Q: The target is DNA repair protein RecO from Bacillaceae, possibly one domain of it: DPDILMNIYEMKMLNVLGLHPILNQCSVCGSTDGLFSFSIREGGFICHRCIGKDPYHYKLSPSSVKLLRLFYYFDLARLGNISVKQETKEELKQVITAYYEEYSGLYLKTKKFLQSMEKFRNQI

The starting nanobody, numbered sequentially, is: QVQLQESGGGLVQAGGSLRLSCVASGRPFHLYIMVWFRQAPGKERKFVAAILGILTMYAESVKGRFTISRDNAKNTVHLQMNSLKPEDTAVYYCHSKRKITGESYWGKGTQVTVSS

Here is the predicted structure of the unmutated complex.
């Protein structure tokens, strides 16, 4: 599934870029239990007790929570087949896109510039 | 709410070095883009250096002489300034911006003066 492969790549790339999301605990209180949403503002998971800190949090199914951790932490060569519901794909896409939009703007600006230079060179 | 406070400015002879610090009061600090700007009297504020994750960027005029770094444990960004020149004389400002809130944060600045 190319959408899932892209999401895996995107999550792995965050570690390479040093843009580490907080996925092992609540970004606000540090709790490892509870129902988790994603807070772009707080940079990671936020538990049900702390959602008031970010009124724009992204609600996540338990499947999305597990998959974000799986994509970020685990080696892809050791993963079996992964089947993902469309609703979960939409949650992953939404969160990953929003995270990149907030935190990778400088990288994306640099990438677009380099891509433009390569297109120019290839046309000569 | 983010507050930024610079320190480490002063008077130095050309060829000397200074290390600026900027302490930030926000979380998650490791995800902030941290930028140094400088402003000479009567001139516009100009970009000096930025750090985001592992990415560092420098204005051409300081490349090879200045190094930006950060200490996430202390919520601090540093600007190591070596081989200083009189044209580096300016007030140096620490800056960060949050895209999601549109909020822009500036420190009060620290004066760097490089004598001939």
């Amino acid at each position: 599934d190319p959408d899932i492969l892209m999401n895996i790549y995107e999550m792995k790339m965050l570690n390479v870029l040093g843009l580490h999301p907080i996925l092992n605990q609540c970004s606000v209180c540090g709790s490892t239990d509870g129902l988790f949403s994603f807070s772009i503002r707080e940079g990671g998971f936020i538990c049900h007790r702390c959602i008031g800190k970010d009124p724009y949090h992204y609600k996540l199914s338990p499947s999305s929570v597990k998959l974000l951790r799986l994509f970020y932490y685990f080696d892809l060569a050791r993963l079996g087949n992964i089947s993902v519901k469309q609703e979960t794909k939409e949650e992953l896409k939404q969160v990953i896109t929003a995270y990149y939009e907030e935190y990778s703007g400088l990288y994306l600006k640099t990438k677009k510039f380099l891509q433009s230079m390569e297109k120019f060179r290839n046309q000569i | 709410q983010v507050q930024l406070q610079e320190s480490g400015g002063g008077l130095v002879q050309a060829g000397g070095s200074l290390r600026l610090s900027c302490v930030a009061s926000g979380r998650p600090f490791h995800l902030y883009i941290m930028v140094w700007f400088r402003q000479a009297p009567g001139k516009e504020r100009k970009f000096v250096a930025a750090i985001l994750g592992i990415l560092t960027m420098y204005a051409e005029s300081v490349k090879g002489r200045f190094t930006i770094s950060r200490d996430n444990a202390k919520n601090t960004v540093h600007l190591q300034m070596n081989s200083l020149k009189p044209e580096d004389t300016a007030v140096y400002y620490c800056h960060s911006k949050r895209k999601i809130t549109g909020e822009s944060y500036w420190g009060k600045g620290t004066q760097v003066t490089v004598s001939s």

All structures and binding effects here are computed predictions, not measurements.

For the L52I/I54R/K99N mutant, which way does predicted binding move?

A: Upward, and this becomes the working design. The pose shifts, and binder residue 52 in CDR2 moves from target Leu19 and Tyr107 to Ser104, Gly105 and Leu108. Binder Arg54 keeps isoleucine's backbone bond to target Leu17, loses the one to Tyr107, and adds hydrogen bonds to the Asn15 and Val16 backbone, plausible partners for a long donor. In CDR3, Asn99 keeps lysine's bonds to target Glu101 and Glu102 and gains packing on Tyr107. The credit cannot be divided.

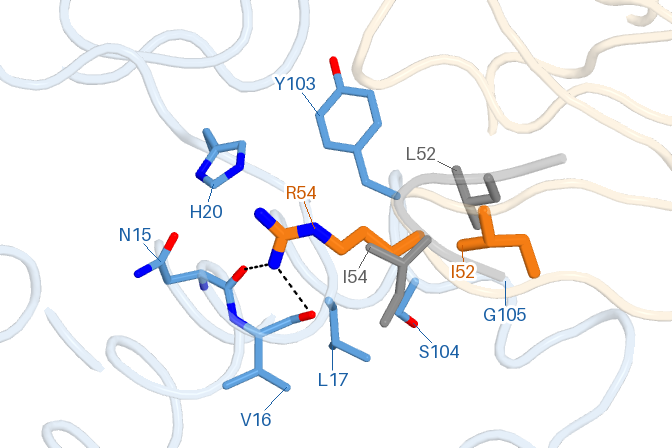
I54R and L52I near target Asn15, Val16 and Ser104, with old side chains gray, new ones orange and target residues blue. Here and below, any dashes link polar atoms that lie close in one sampled model; only those that persist from model to model count as bonds in the text.

Q: Would you expect P28S/L31M/N99F to destabilise the complex?

A: Yes, severely: no reliable pose is predicted. In the working design's CDR1, Pro28 rests on target Glu42, while Leu31 sits among target Leu19, Gly43, Tyr99 and Tyr103. That largely hydrophobic site may favor leucine's shape, but the other mutations could be responsible.

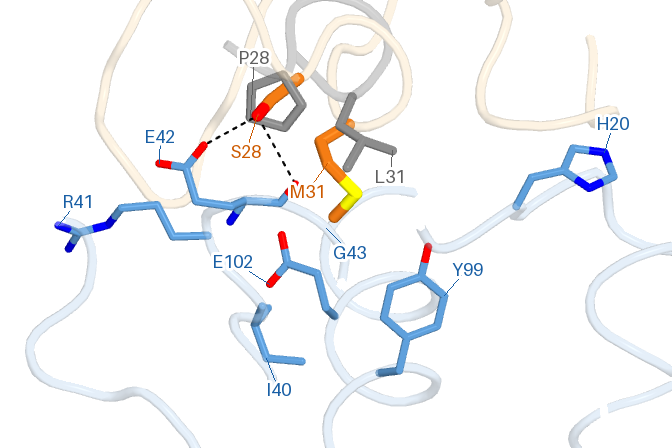
L31M and P28S near target Glu42, Gly43 and Tyr99.

Q: How does L31F/I33M/N99S alter the modelled interaction?

A: It is greatly diminished, with no trustworthy pose. Phenylalanine may crowd the site binder Leu31 fills, and flexible methionine may fit target Tyr103 and Tyr107 less well than binder Ile33 does.

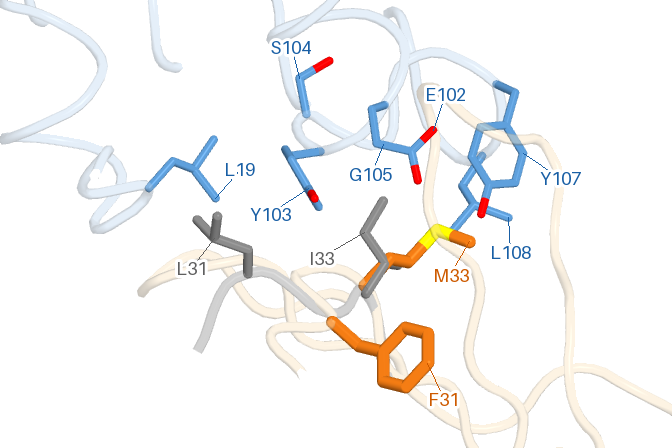
I33M and L31F overlaid on the working design's pose, near target Leu19, Tyr103 and Tyr107.

Q: After I33L/G53S/N99L, does predicted binding go down?

A: Yes, sharply, and the pose is uncertain. Binder Gly53 only grazes target Leu17, Gly18 and Leu19, perhaps with little room for serine. The new leucines also replace both binder residues lying against target Tyr107.

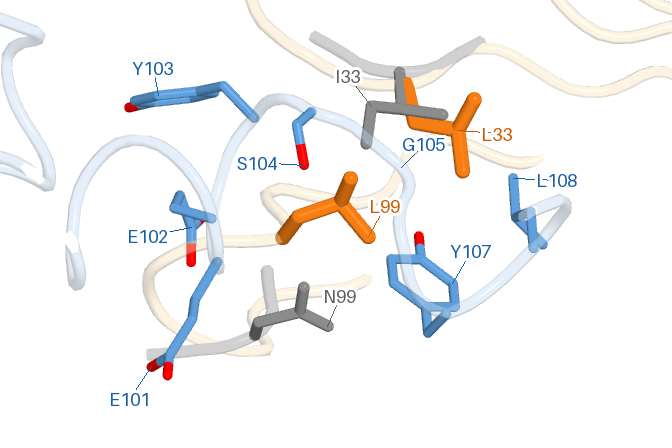
I33L and N99L overlaid on the working design's pose, near target Glu102 and Tyr107.

Q: Does P28A/L31I/I52R reduce predicted binding?

A: Yes, heavily, leaving no credible pose. Arginine brings bulk and charge to where binder Ile52 meets uncharged target Ser104, Gly105 and Leu108. That may be a mismatch, though both CDR1 mutations also reshape existing packing.

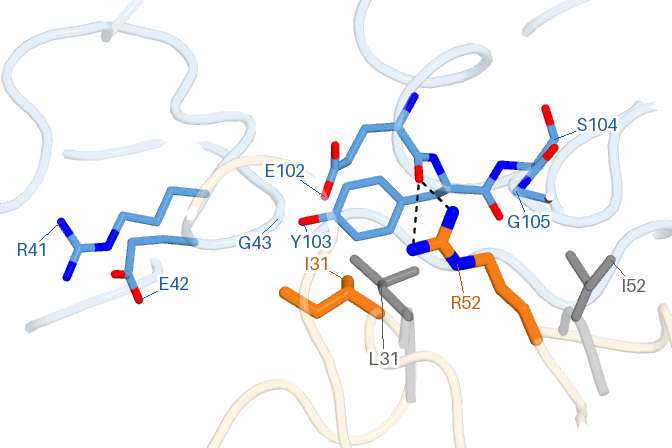
I52R and L31I near target Gly43, Tyr103 and Ser104.

Q: Is the predicted effect of I33M/G53F/R54Y on affinity positive, negative or null?

A: Strongly negative, without a dependable pose. Two aromatic rings now occupy the binder loop facing target Leu17 and Gly18. Crowding is plausible, and tyrosine is unlikely to reproduce binder Arg54's bonds to the target backbone.

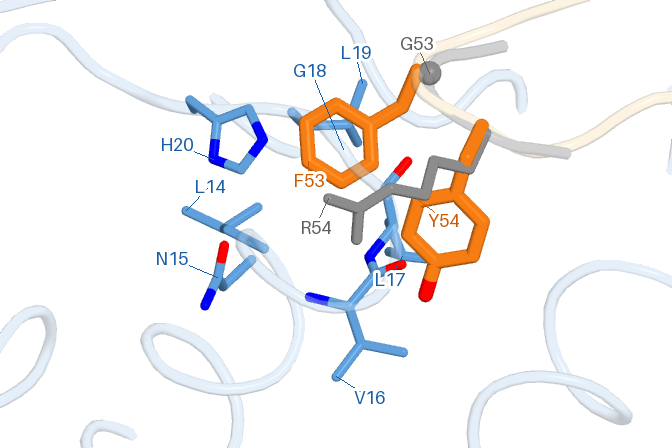
R54Y and G53F overlaid on the working design's pose, near target Asn15 through Leu19.

Q: In which direction does G53H/R98I take predicted binding?

A: Far downward, with no clear placement. Binder Arg98 in CDR3 forms a salt bridge with target Glu102 and hydrogen bonds to Tyr103 and the Arg41 backbone. Isoleucine's side chain can do none of this, although replacing binder Gly53 might be enough by itself.

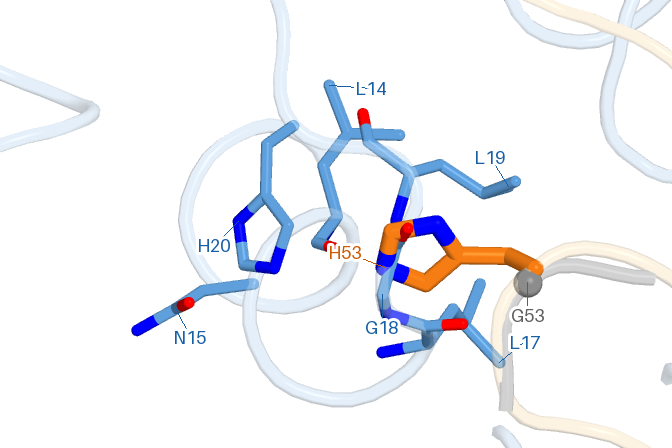
G53H overlaid on the working design's pose, near target Leu17, Gly18 and Leu19.

Q: Would you expect I52V/N99R to make the complex less stable?

A: No, stability likely stays about the same, so the working design stands. The shorter binder Val52 still touches target Ser104 and Gly105 but loses Leu108. Binder Arg99 preserves asparagine's contacts and adds packing on target Glu102. Either both mutations are tolerated or their effects cancel.

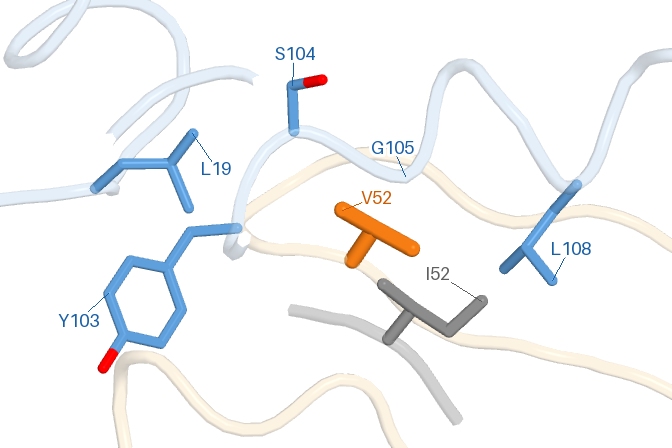
I52V near target Ser104, Gly105 and Leu108.

Q: What does P28F/L31V/I33V do to the modelled interaction?

A: It diminishes it greatly, and no convincing pose emerges. The valines shorten binder side chains that reach target Tyr99, Tyr103 and Tyr107, possibly leaving gaps, while a large ring replaces the proline against target Glu42.

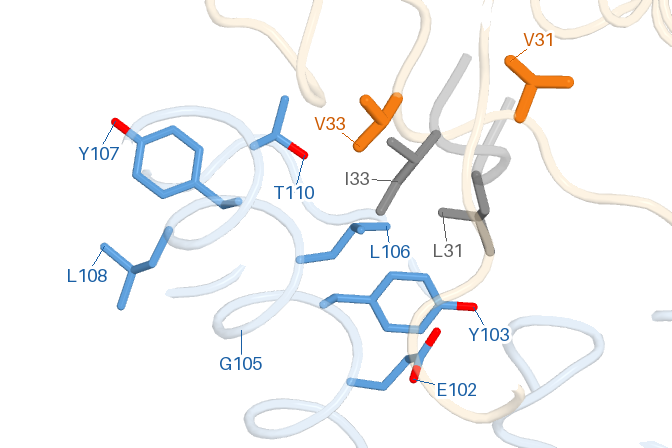
L31V and I33V near target Tyr103 and Tyr107.

Q: With I100H, does computed binding drop?

A: Yes, steeply. Binder His100 in CDR3 keeps the backbone bond and packing with target Glu102 but loses isoleucine's contact with target Ile40. The pose shifts, and binder Ile33 and Asn99 both leave target Tyr107. This lone mutation suggests that hydrophobic packing on Ile40 helps seat the nanobody.

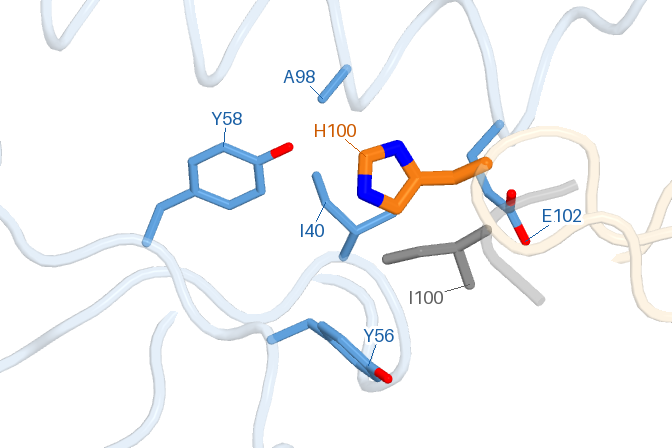
I100H near target Ile40 and Glu102.

Q: Does R27N/I33F/R98L weaken predicted binding?

A: Yes, greatly, and the pose is unresolved. Binder Arg27 and Arg98 pair with target Glu42 and Glu102 respectively, and neutral replacements cannot form those salt bridges. The added bulk at binder position 33 may also contribute.

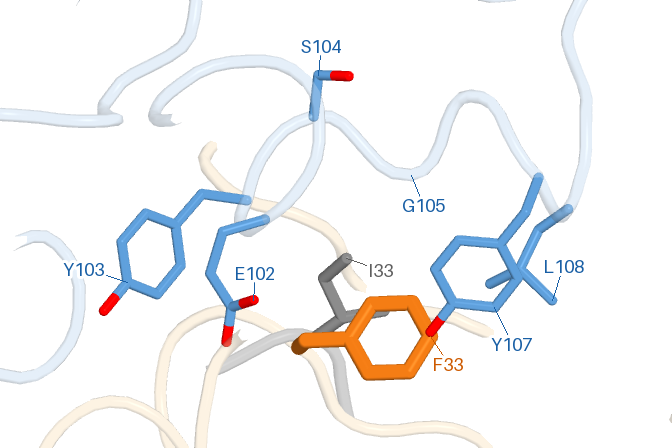
I33F overlaid on the working design's pose, near target Tyr103 and Tyr107.

Q: Is P28I positive, negative or null for predicted affinity?

A: Positive, making it the new working design. Binder Ile28 packs on target Glu42 just as proline does, and binder Arg98 loses its packing on target Arg41 while keeping the hydrogen bond. The contacts do not explain the gain.

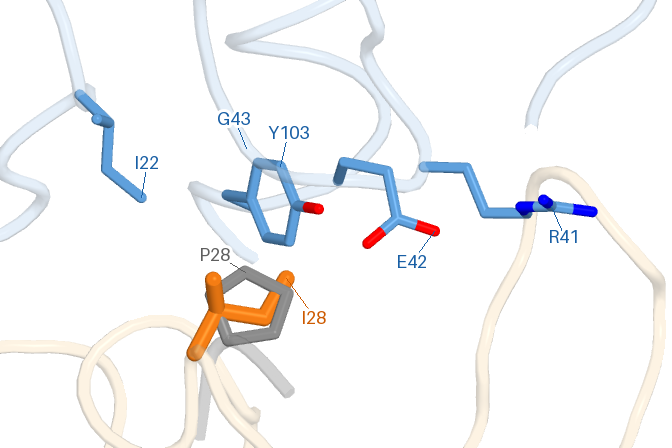
P28I near target Arg41, Glu42 and Gly43.

Q: Which way does modelled binding go with L31M/G53R?

A: A long way down, with no reliable pose. Methionine alters the fit at target Leu19, Tyr99 and Tyr103, and arginine puts a long, charged chain where binder Gly53 skims the target. Either could be disruptive.

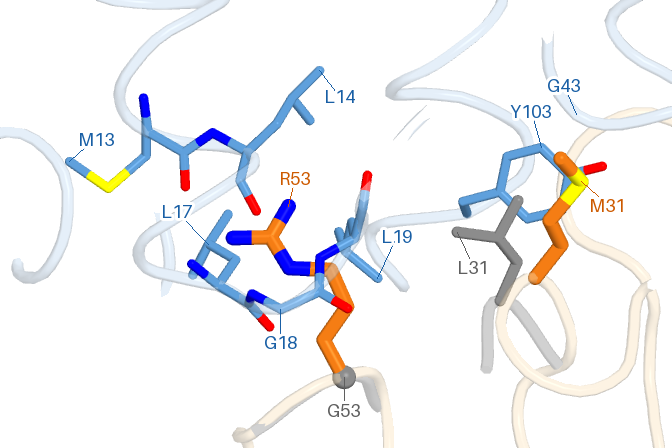
L31M and G53R overlaid on the working design's pose, near target Leu17, Leu19 and Tyr103.

Q: Would you expect L55M/N99I/I100V to destabilise the complex?

A: Yes, it is likely much less stable, and its placement is uncertain. Binder Leu55 lies against target Leu17, a contact methionine could plausibly keep. In CDR3, valine may fall short of target Ile40, and isoleucine may disturb the backbone bond to target Glu102.

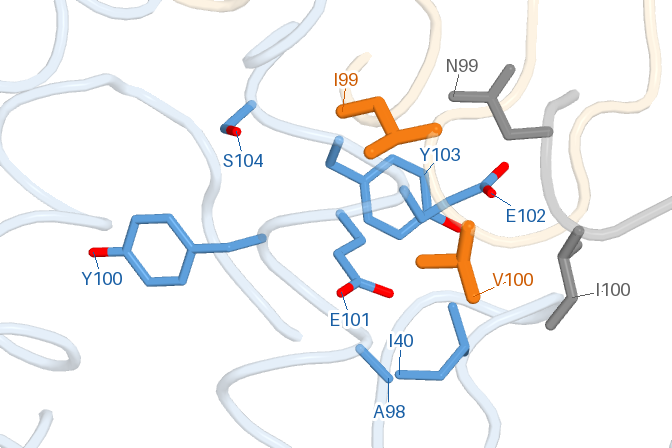
I100V and N99I overlaid on the working design's pose, near target Ile40 and Glu102.

Q: How does I33V/I52L/I100V change the predicted interaction?

A: It is much diminished, and the pose shifts. Binder Val33 loses target Tyr107, Leu52 trades target Ser104 for Leu19 and Tyr107, and Val100 trades target Ile40 for Arg41. Binder Leu55 also leaves target Leu17. Losing Ile40 echoes I100H, though it is not isolated here.

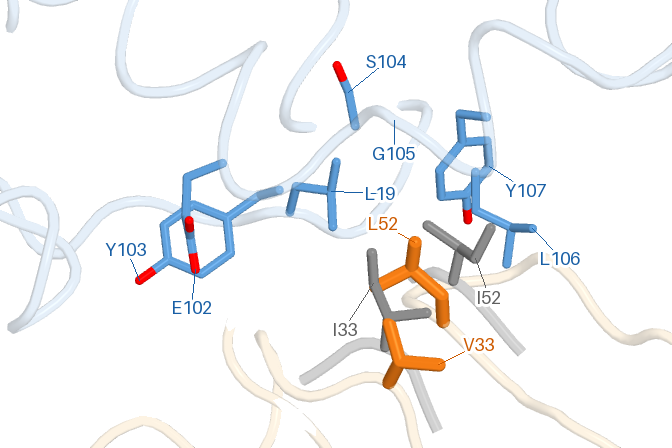
I52L and I33V near target Leu19, Ser104 and Tyr107.

Q: Does predicted binding fall after I33L/R98Y/I100R?

A: Yes, drastically, with no credible pose. Tyrosine cannot supply binder Arg98's salt bridge to target Glu102, and a charged residue replaces the isoleucine against target Ile40. Moving the positive charge along the loop apparently does not compensate.

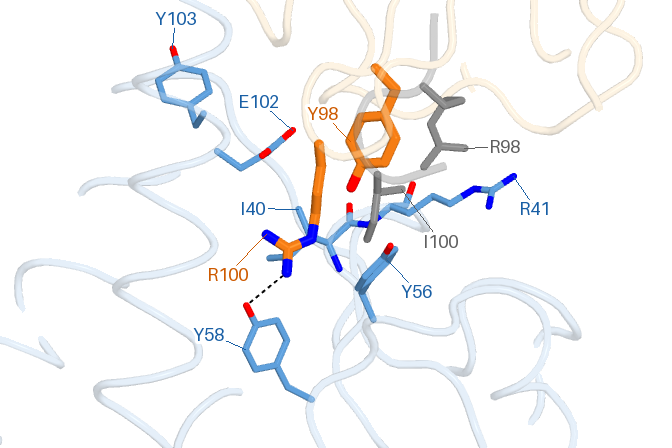
I100R and R98Y near target Ile40, Arg41 and Glu102.

Q: Does G53A reduce computed binding?

A: Yes, by a wide margin. Binder Ala53 gains packing on target Leu19, but binder Arg54 loses its backbone bond to target Leu17, and binder Leu55 loses its packing there. The loop probably needs glycine's small size or backbone freedom, which fits the poor showing of every mutant that replaces it.

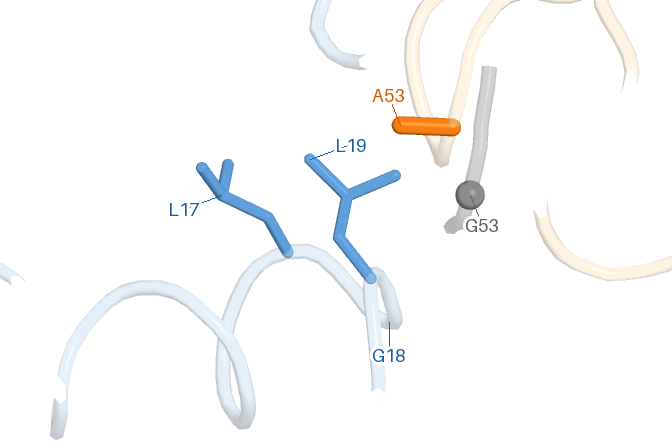
G53A near target Leu17, Gly18 and Leu19.

Q: Is the effect of A50V/L55M on predicted affinity positive, negative or null?

A: Positive, and it becomes the working design. In CDR2, Val50 brushes target Leu108, where alanine has no steady contact, and Met55 packs on target Leu17 as leucine does. A closer hydrophobic fit is possible, but neither mutation is isolated. The setback with L55M/N99I/I100V therefore more likely comes from CDR3.

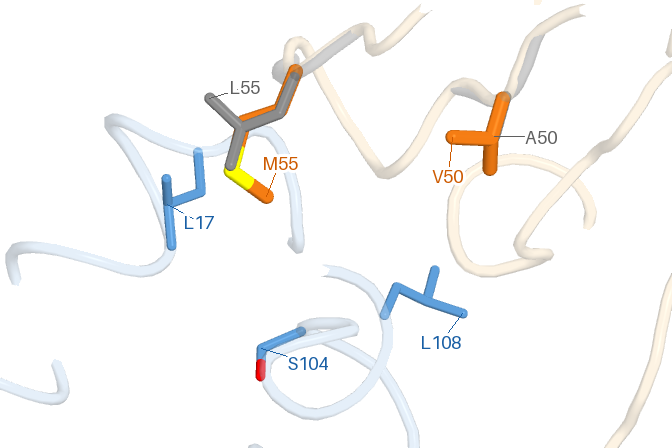
L55M and A50V near target Leu17 and Leu108, with the previous binder overlaid on the new pose.

Q: Which design is best overall?

A: The one carrying P28I/A50V/L52I/I54R/L55M/K99N. It is predicted to bind far better than the start, with moderate confidence in its interface.

Its sequence is: QVQLQESGGGLVQAGGSLRLSCVASGRIFHLYIMVWFRQAPGKERKFVAVIIGRMTMYAESVKGRFTISRDNAKNTVHLQMNSLKPEDTAVYYCHSKRNITGESYWGKGTQVTVSS

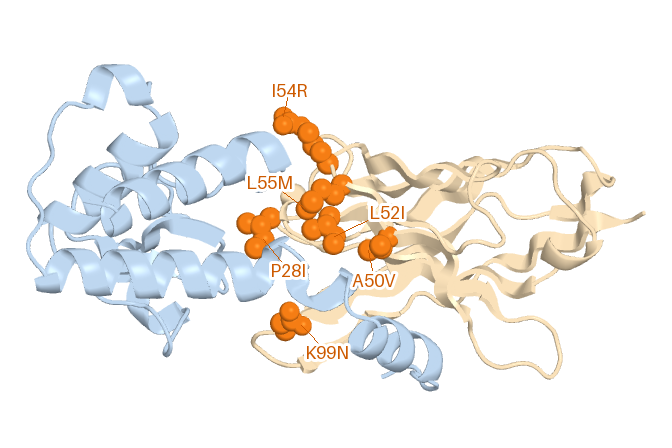
The whole final complex, with the target pale blue, the binder pale orange and side chains that differ from the start as orange spheres.

Q: What does this target want from a binder?

A: Judging by single mutations, the predictions favor binder Gly53 beside target Leu17 to Leu19, Ile100 against target Ile40, and isoleucine over proline at binder position 28.

With less direct support, they favor binder Leu31 among target Leu19, Tyr99 and Tyr103, Arg27 and Arg98 paired with target Glu42 and Glu102, and Arg54 bonding to the target backbone at Asn15 to Leu17. Medium hydrophobic side chains suit binder positions 33, 50, 52 and 55. Binder position 99 bonds to target Glu102 through its backbone and accepts asparagine or arginine.

The predictions argue against any side chain at binder position 53, even a methyl, and against giving up target Ile40. Replacing binder Arg27, Leu31, Ile33 or Arg98 also looks risky, though those changes appear only alongside other mutations.